A phenylalanine on a strand of the BrnT family toxin from Coraliomargarita sinensis lies under three side chains of a 70-residue helical minibinder, in a patch rich in aromatic rings.

Target sequence: MYGDYEWHEPKNTLNRKKHGIDFREAVSVFDDERVMFFHDEKHSTTEDRFYAVGRMANGEIITVRFTMRERVRIFGANKVRKHRKYYEGETAY

Starting binder: DLFAVAIEILKRTKNIKIIILIKVFLYEVFKIENDDDLTEEEKEEKIAKEFVKFQKRMKKVYEAEEKKNQ

A model of the two together, with the target as the first chain:
């Protein structure tokens, strides 16, 4: 448990090994005033899946993948070039 | 009108799950309204469908909050 967030620790270990991003640091994107949120329709079969595109405290723009349970459950965090372009090209709506 | 209601809720909440759900909903509506391939009738139907999804997701969050207060 990590505030408003949760995850399965072995998933965090794999994410850190594969992508170099620790979920403890990845959740800082939710504090980004410019964070973008999306529903992942294609992967939302048994439960809704979402992703956030935002800037981490270290300055990198990443995608954080999550579901909604008692807390916001993180299951992935990595860089996606397409999503970074959306973030950098975003204007106020 | 839906945008105005959603923005009002955003001003009043600090619950991260509610904030996320509202922002997802607003973005989906924005995409539908700006889809030039859709008729106005198709836009209305798609927006109504998104609103039902939004309501169901919000209901789950509120129900979980009520159980915590028991």
């Amino acid at each position: 448990m990590y505030g408003d967030y949760e995850w399965h620790e072995p998933k965090n270990t794999l994410n850190r090994k594969k992508h170099g991003i620790d979920f403890r640091e990845a959740v800082s994107v939710f504090d980004d005033e410019r964070v973008m949120f999306f529903h992942d329709e294609k992967h939302s079969t048994t439960e809704d899946r979402f992703y956030a595109v935002g800037r981490m405290a270290n300055g990198e723009i990443i995608t954080v993948r999550f579901t909604m349970r008692e807390r916001v459950r993180i299951f992935g965090a990595n860089k996606v070039r397409k999503h970074r372009k959306y973030y950098e090209g975003e204007t106020a709506y | 009108d839906l945008f105005a209601v959603a923005i009002e809720i955003l001003k009043r909440t600090k619950n991260i799950k509610i904030i996320i759900l509202i922002k997802v909903f607003l973005y989906e509506v924005f995409k539908i309204e700006n889809d030039d391939d859709l008729t106005e009738e198709e836009k209305e139907e798609k927006i109504a469908k998104e609103f039902v999804k939004f309501q169901k997701r919000m209901k789950k969050v509120y129900e979980a909050e009520e159980k915590k207060n028991q």

That residue is the target's Phe37, covered by the binder's second helix. All structures and outcomes here are computed, with nothing measured. Each design mutates the template, the best binder so far, which carries forward unless a better one replaces it. In every contact, the binder residue is named first and its target partners follow.

Q: Binder Leu21 rests on target Phe50 and Met68, and Tyr27 on Phe38, while Glu28 grazes His39 and binder Phe30 has no steady partner. Does L21I+Y27A+E28A+F30W leave predicted affinity intact?

A: Yes, it is about the same, and the template stays. Ile21 keeps only Met68, Ala27 still meets Phe38, and Ala28 and Trp30 make no lasting contact. Binder Arg57 now leans on Phe50, perhaps compensating.

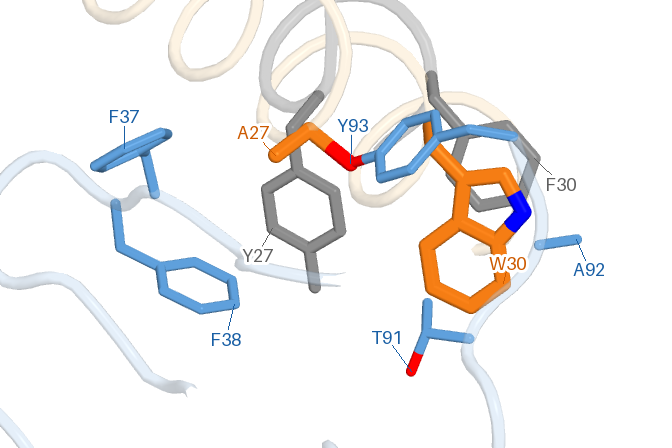
Y27A+F30W near target Phe37, Phe38 and Tyr93, with old side chains gray, new ones orange and target residues blue. These views use one predicted model apiece and draw its polar contacts as dashes; the text goes by what most predictions agree on, which may be fewer bonds.

Q: Binder Lys17 touches Met68 and hydrogen-bonds to the backbone of Arg69 and Glu70, whereas binder Ile7, Arg12 and Phe30 lack steady partners. Could you tell me whether I7K+R12K+K17M+F30E improves predicted affinity?

A: Yes, it improves, and this becomes the template. Met17, the only new residue in contact, lies against Met68, Arg71 and Val72. A flexible, nonpolar chain may suit this spot, though its effect is not isolated.

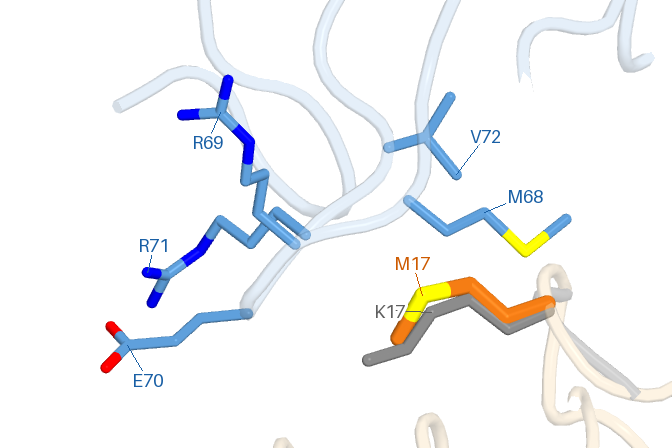
K17M beside target Met68, Arg71 and Val72.

Q: Binder Ile16 touches target Asp4 and Phe30, and Ile20 sits among target Phe30, Phe37, Phe66 and Met68. Lys23 meets Phe37, and Tyr27 meets Phe38. Is I16V+I20F+K23R+Y27F a gain, a loss or neutral for predicted binding?

A: A large loss, with no reliable placement of the binder. A ring at position 20 may crowd the target's aromatic cluster, but there are no contacts to confirm this.

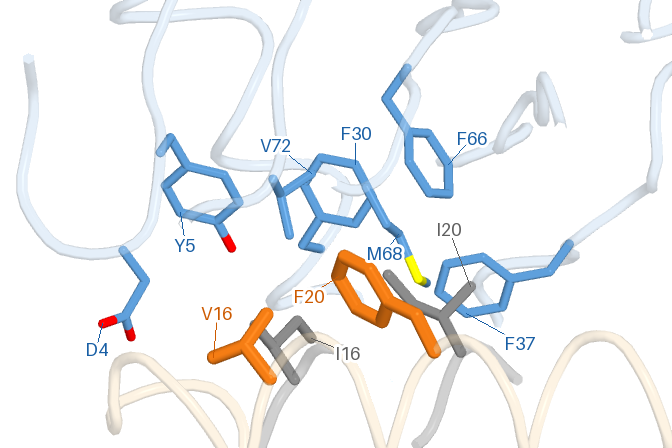
I20F+I16V near target Asp4, Phe30, Phe37 and Phe66.

Q: Binder Val24 covers Phe37, Phe38 and Phe50, with Ile16 on Asp4, Met17 on Met68 and Tyr27 on Phe38. Does predicted affinity survive I16K+M17V+V24M+Y27T?

A: No, it drops sharply. The binder shifts, Lys16 pairs with target Asp31, and Met24 reaches Phe66 and Met68. Thr27 loses contact, and Arg57 leaves His39. The new salt bridge apparently cannot make up for the disturbed fit.

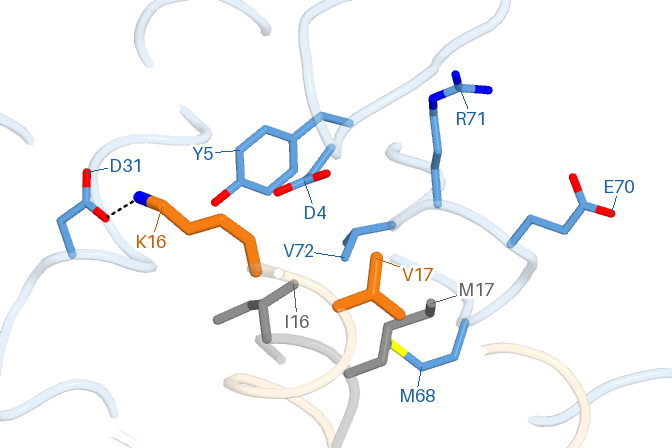
M17V+I16K near target Asp4, Asp31 and Met68.

Q: Binder Ile20 sits in the aromatic cluster, Tyr27 meets Phe38, Glu30 is free, and Ala64 skims Arg69 and Glu70. Would you say whether I20V+Y27I+E30V+A64F improves predicted affinity?

A: Yes, it improves, and all four mutations join the template. Val20 gives up target Phe30, but Ile27 spans Met36, Phe38 and Tyr93, and Phe64 lies on Arg69 and Glu70. Lys31 also gains Tyr93, and Lys68 bonds to the Glu70 backbone. Broader coverage at both edges of the patch may explain the gain.

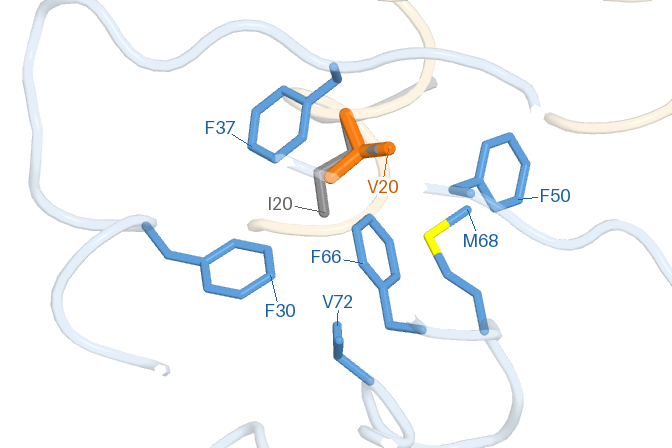
I20V among target Phe30, Phe37, Phe66 and Met68.

Q: Binder Ile19 grazes Phe37, Ile27 spans Met36, Phe38 and Tyr93, and Lys23 and Lys68 bond to the backbones of Val35 and Glu70, respectively. How would you label I19L+K23Q+I27F+K68R for predicted binding: gain, loss or neutral?

A: A large loss. Leu19 and Gln23 rest on Phe37, but both backbone bonds vanish and Phe27 keeps only Phe38. Arg68 pairs with Asp4 while approaching Arg71, where repulsion may add to the cost.

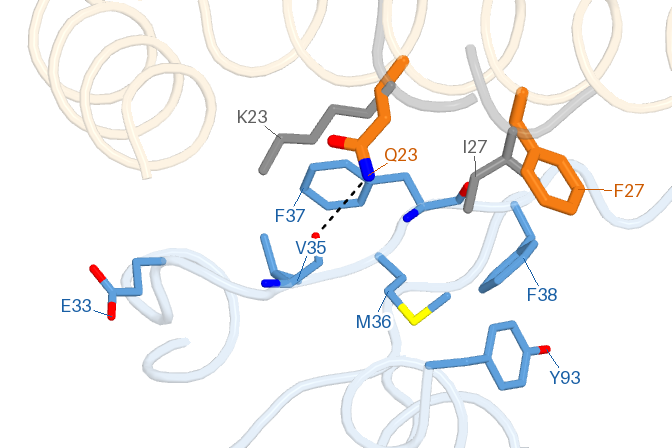
I27F+K23Q near target Val35, Met36, Phe38 and Tyr93.

Q: Binder Ile16 and Val24 lie on the aromatic patch, Lys31 touches Tyr93, and Arg57 hydrogen-bonds to His39 and forms a salt bridge with Asp48. Does I16F+V24Y+K31R+R57M preserve predicted affinity?

A: No, it falls steeply, and no trustworthy complex emerges. Methionine cannot reproduce arginine's polar bonds, and the two rings may be too bulky, but the cause remains uncertain.

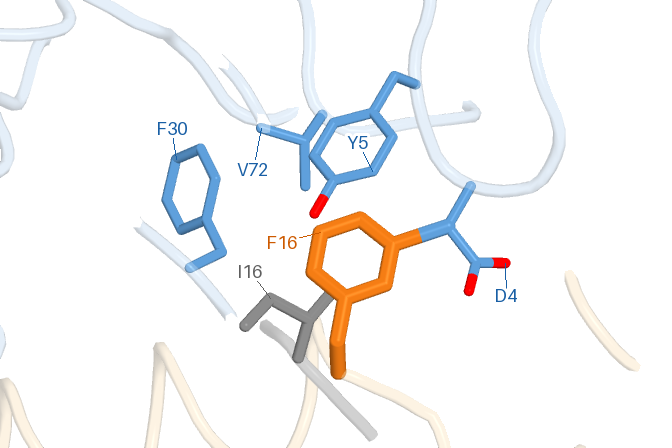
I16F near target Asp4, Tyr5, Phe30 and Val72.

Q: Binder Met17 touches Met68, Glu70 and Arg71, Val20 meets Phe37, Phe66 and Met68, Val30 brushes Tyr93, and Phe64 covers Arg69 and Glu70. Can you tell me whether M17Q+V20I+V30K+F64N raises predicted affinity?

A: No, it drops. Gln17 and Asn64 hydrogen-bond to the target loop's backbone, and Ile20 regains target Phe30, but Ile27 and Lys31 lose Tyr93. The added bonds may not repay the cost of taking polar groups out of water.

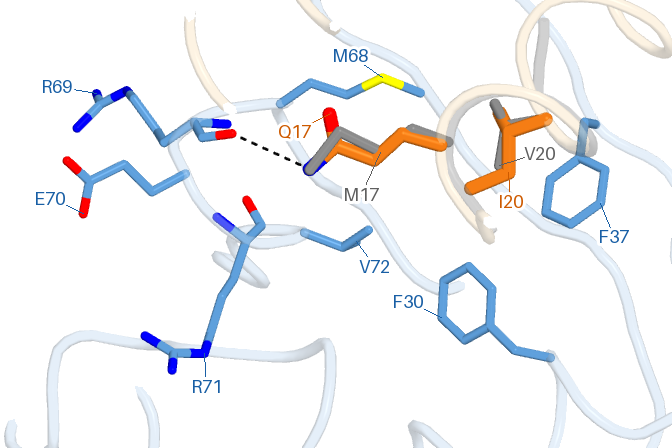
M17Q+V20I near target Phe30, Met68, Arg69 and Arg71.

Q: Binder Leu21 rests on Phe50 and Met68, Arg57 holds His39 and Asp48, and Lys67 grazes Glu70 while Lys68 bonds to it. Is L21M+R57K+K67E+K68A a predicted gain, a loss or neutral?

A: A large loss, leaving the binder's position uncertain. Plausibly, lysine cannot match arginine's spread of hydrogen bonds, and Glu67 repels target Glu70, to which alanine offers no side-chain bond.

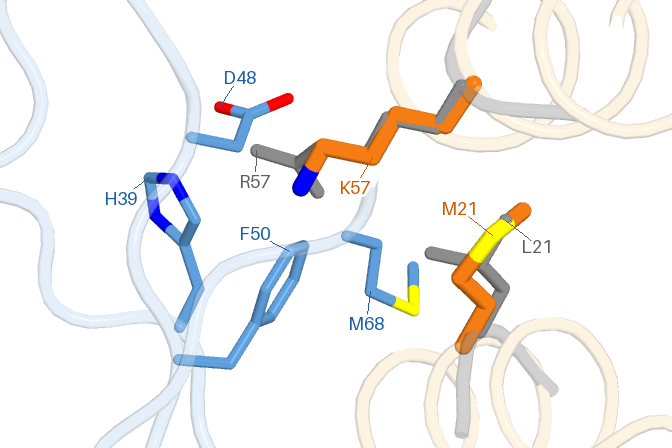
R57K+L21M laid onto the template's pose, near target His39, Asp48, Phe50 and Met68.

Q: Binder Val20 sits on Phe37, Phe66 and Met68, Ile27 reaches Tyr93, Val30 brushes that ring, and Lys68 bonds to Glu70. Does V20I+I27Q+V30W+K68R leave predicted affinity intact?

A: No, it drops greatly. Ile20 adds target Phe30 and Trp30 meets Tyr93, but Gln27 retains only Phe38, Lys31 loses Tyr93, and Arg68 nears Arg71. Thinner packing at position 27 and charge repulsion could both contribute.

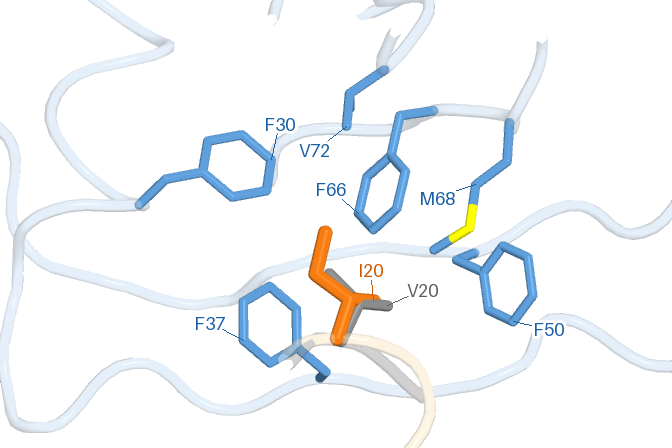
V20I among target Phe30, Phe37, Phe66 and Met68.

Q: Binder Ile16 touches target Asp4 and Phe30, Ile27 spans Met36, Phe38 and Tyr93, and Phe64 and Lys68 hold the Glu70 loop. Which label fits predicted binding for I16V+I27E+F64D+K68N: gain, loss or neutral?

A: Loss, and a large one. Val16 adds Val72, but Glu27 keeps only Phe38, Asp64 scarcely reaches Arg69, and Asn68 lacks the backbone bond. Acidic groups seem poor substitutes for the nonpolar surfaces at these edges.

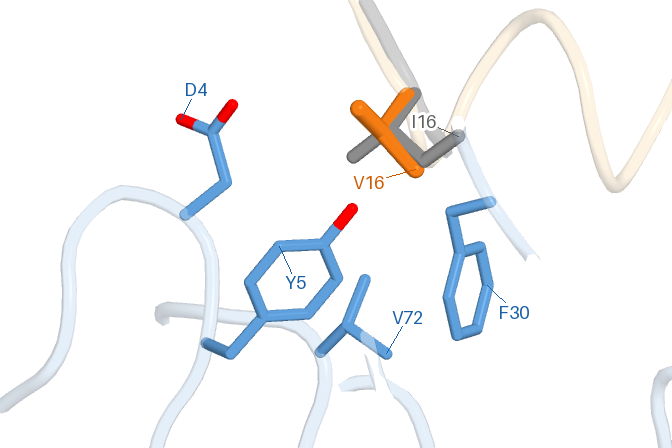
I16V near target Asp4, Phe30 and Val72.

Q: Binder Ile16 meets target Asp4 and Phe30, Met17 and Phe64 lie along the Glu70 loop, and Lys23 bonds to Val35. Would you tell me whether I16K+M17I+K23L+F64L improves predicted affinity?

A: No, it falls heavily, and no dependable arrangement is found. Leucine cannot make lysine's hydrogen bond, and a charge at position 16 may sit badly by the rings, though neither explanation is established.

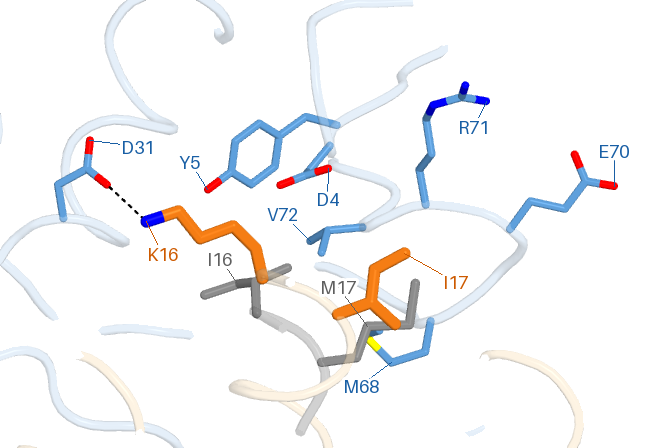
M17I+I16K near target Asp4, Asp31, Met68 and Arg71.

Q: Binder Ile19 skims Phe37, Val20 sits in the aromatic cluster, Lys31 lies on Tyr93, and Lys68 bonds to Glu70. Does I19K+V20I+K31E+K68R count as gain, loss or neutral for predicted binding?

A: A large loss. Ile20 again reaches target Phe30, but Lys19 and Glu31 have no steady partners, Met17 loses Arg71, and Arg68 trades its bond for closeness to Arg71's positive charge. Both edges probably loosen.

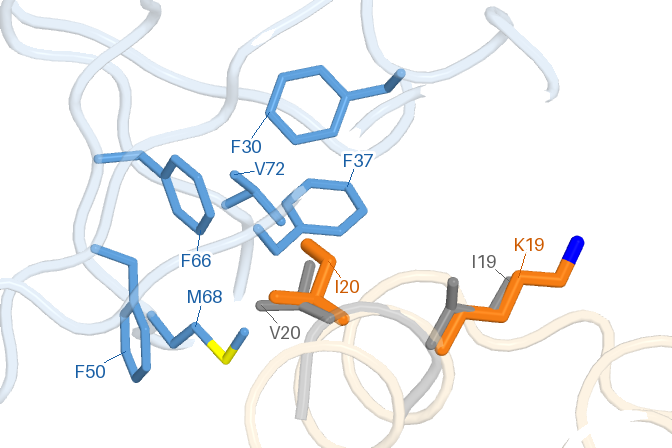
V20I+I19K near target Phe30, Phe37 and Phe66.

Q: Binder Leu21 touches Phe50 and Met68, while Phe64, Lys68 and, faintly, Lys67 meet the Glu70 loop. Does predicted affinity hold up under L21Q+F64Y+K67V+K68R?

A: No, it drops. Gln21 and Tyr64 keep the same partners, but Arg68 lacks the backbone bond, and Arg57 loses its bonds to His39 and Asp48. Those losses may outweigh a salt bridge gained from Lys53 to Glu41.

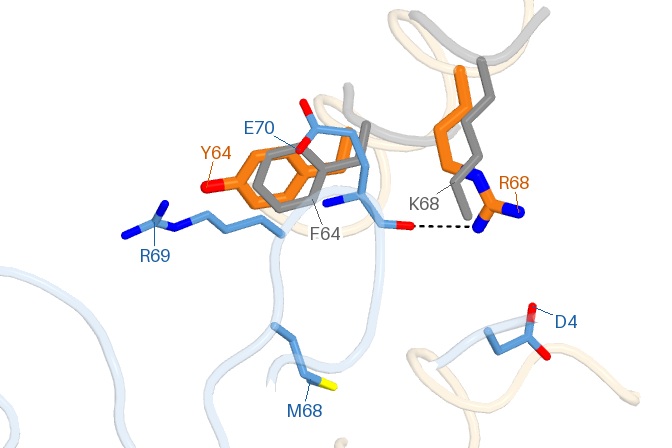
F64Y+K68R beside target Arg69 and Glu70.

Q: Binder Ile16 touches target Asp4 and Phe30, Met17 lies on Met68, and Lys31 and, lightly, Val30 meet Tyr93. May I ask whether I16T+M17L+V30A+K31R improves predicted affinity?

A: No, it declines steeply, and the binder cannot be placed with confidence. Threonine offers less nonpolar surface than isoleucine, but no contacts are available to explain so large an effect.

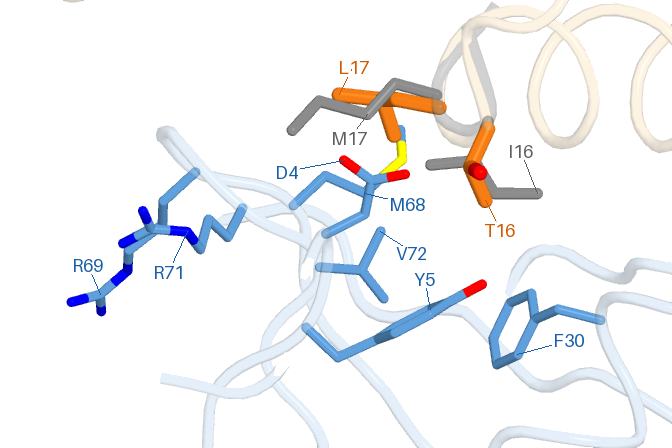
M17L+I16T laid onto the template's pose, near target Asp4, Phe30 and Met68.

Q: Binder Ile16 meets target Phe30, Met17 meets Met68, and Val20 and Val24 cover Phe37. For predicted binding, is I16P+M17I+V20A+V24L a gain, a loss or neutral?

A: A large loss. The binder docks differently, with Pro16 on His39, Asp48 and Phe50, Ile17 and Ala20 also on Phe50, and Leu24 on Phe37 and Met68. Reshaping so much of the helix face probably spoils the original fit.

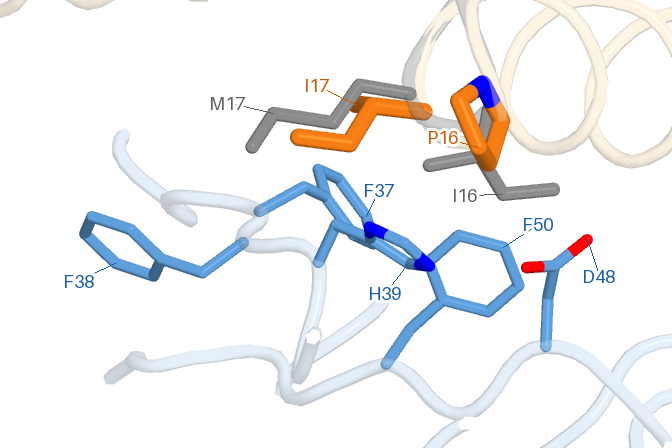
M17I+I16P near target Phe37, His39 and Phe50, with the old binder laid onto the new pose.

Q: Binder Lys23 bonds to Val35, Val24 covers Phe37, Phe38 and Phe50, and Lys67 and Lys68 lie by Glu70. Does K23I+V24F+K67H+K68R keep predicted affinity intact?

A: No, it drops sharply, with no convincing bound structure. A ring at position 24 may not fit against the target's strands, and isoleucine cannot supply the bond to Val35.

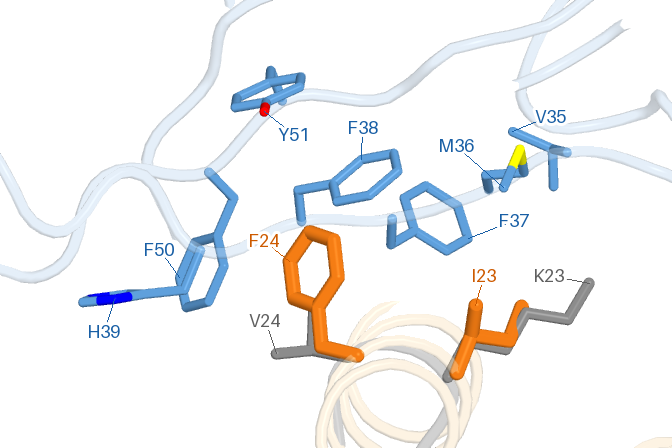
V24F+K23I laid onto the template's pose, near target Val35, Phe37, Phe38 and Phe50.

The best design overall combines I7K+R12K+K17M+F30E with the later I20V+Y27I+E30V+A64F. Its modelled interface is confident, and it is predicted to bind better than the start.

Final binder: DLFAVAKEILKKTKNIMIIVLIKVFLIEVVKIENDDDLTEEEKEEKIAKEFVKFQKRMKKVYEFEEKKNQ

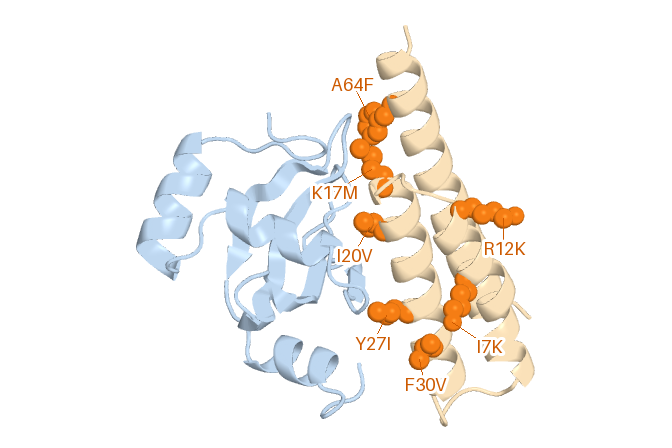
The final complex, with the target pale blue, the binder pale orange and side chains that differ from the start as orange spheres.

The predictions favor a helix that lays modest nonpolar side chains across the target's phenylalanines and Met68: binder Ile16, Met17, Val20, Leu21, Val24 and Ile27. Around that core, they favor Lys23 and Lys68 bonding to target backbone, Arg57 holding His39 and Asp48, Lys31 against Tyr93, and Phe64 over Arg69 and Glu70.

They disfavor designs that replace binder Ile16, enlarge Val20 or Val24, put polar or acidic groups in place of Ile27 or Phe64, or change Arg57. Arginine at binder position 68, which can approach target Arg71, also appears only in designs that fare worse. Because the mutations always come in groups, these are patterns across designs, and no single residue's contribution is established.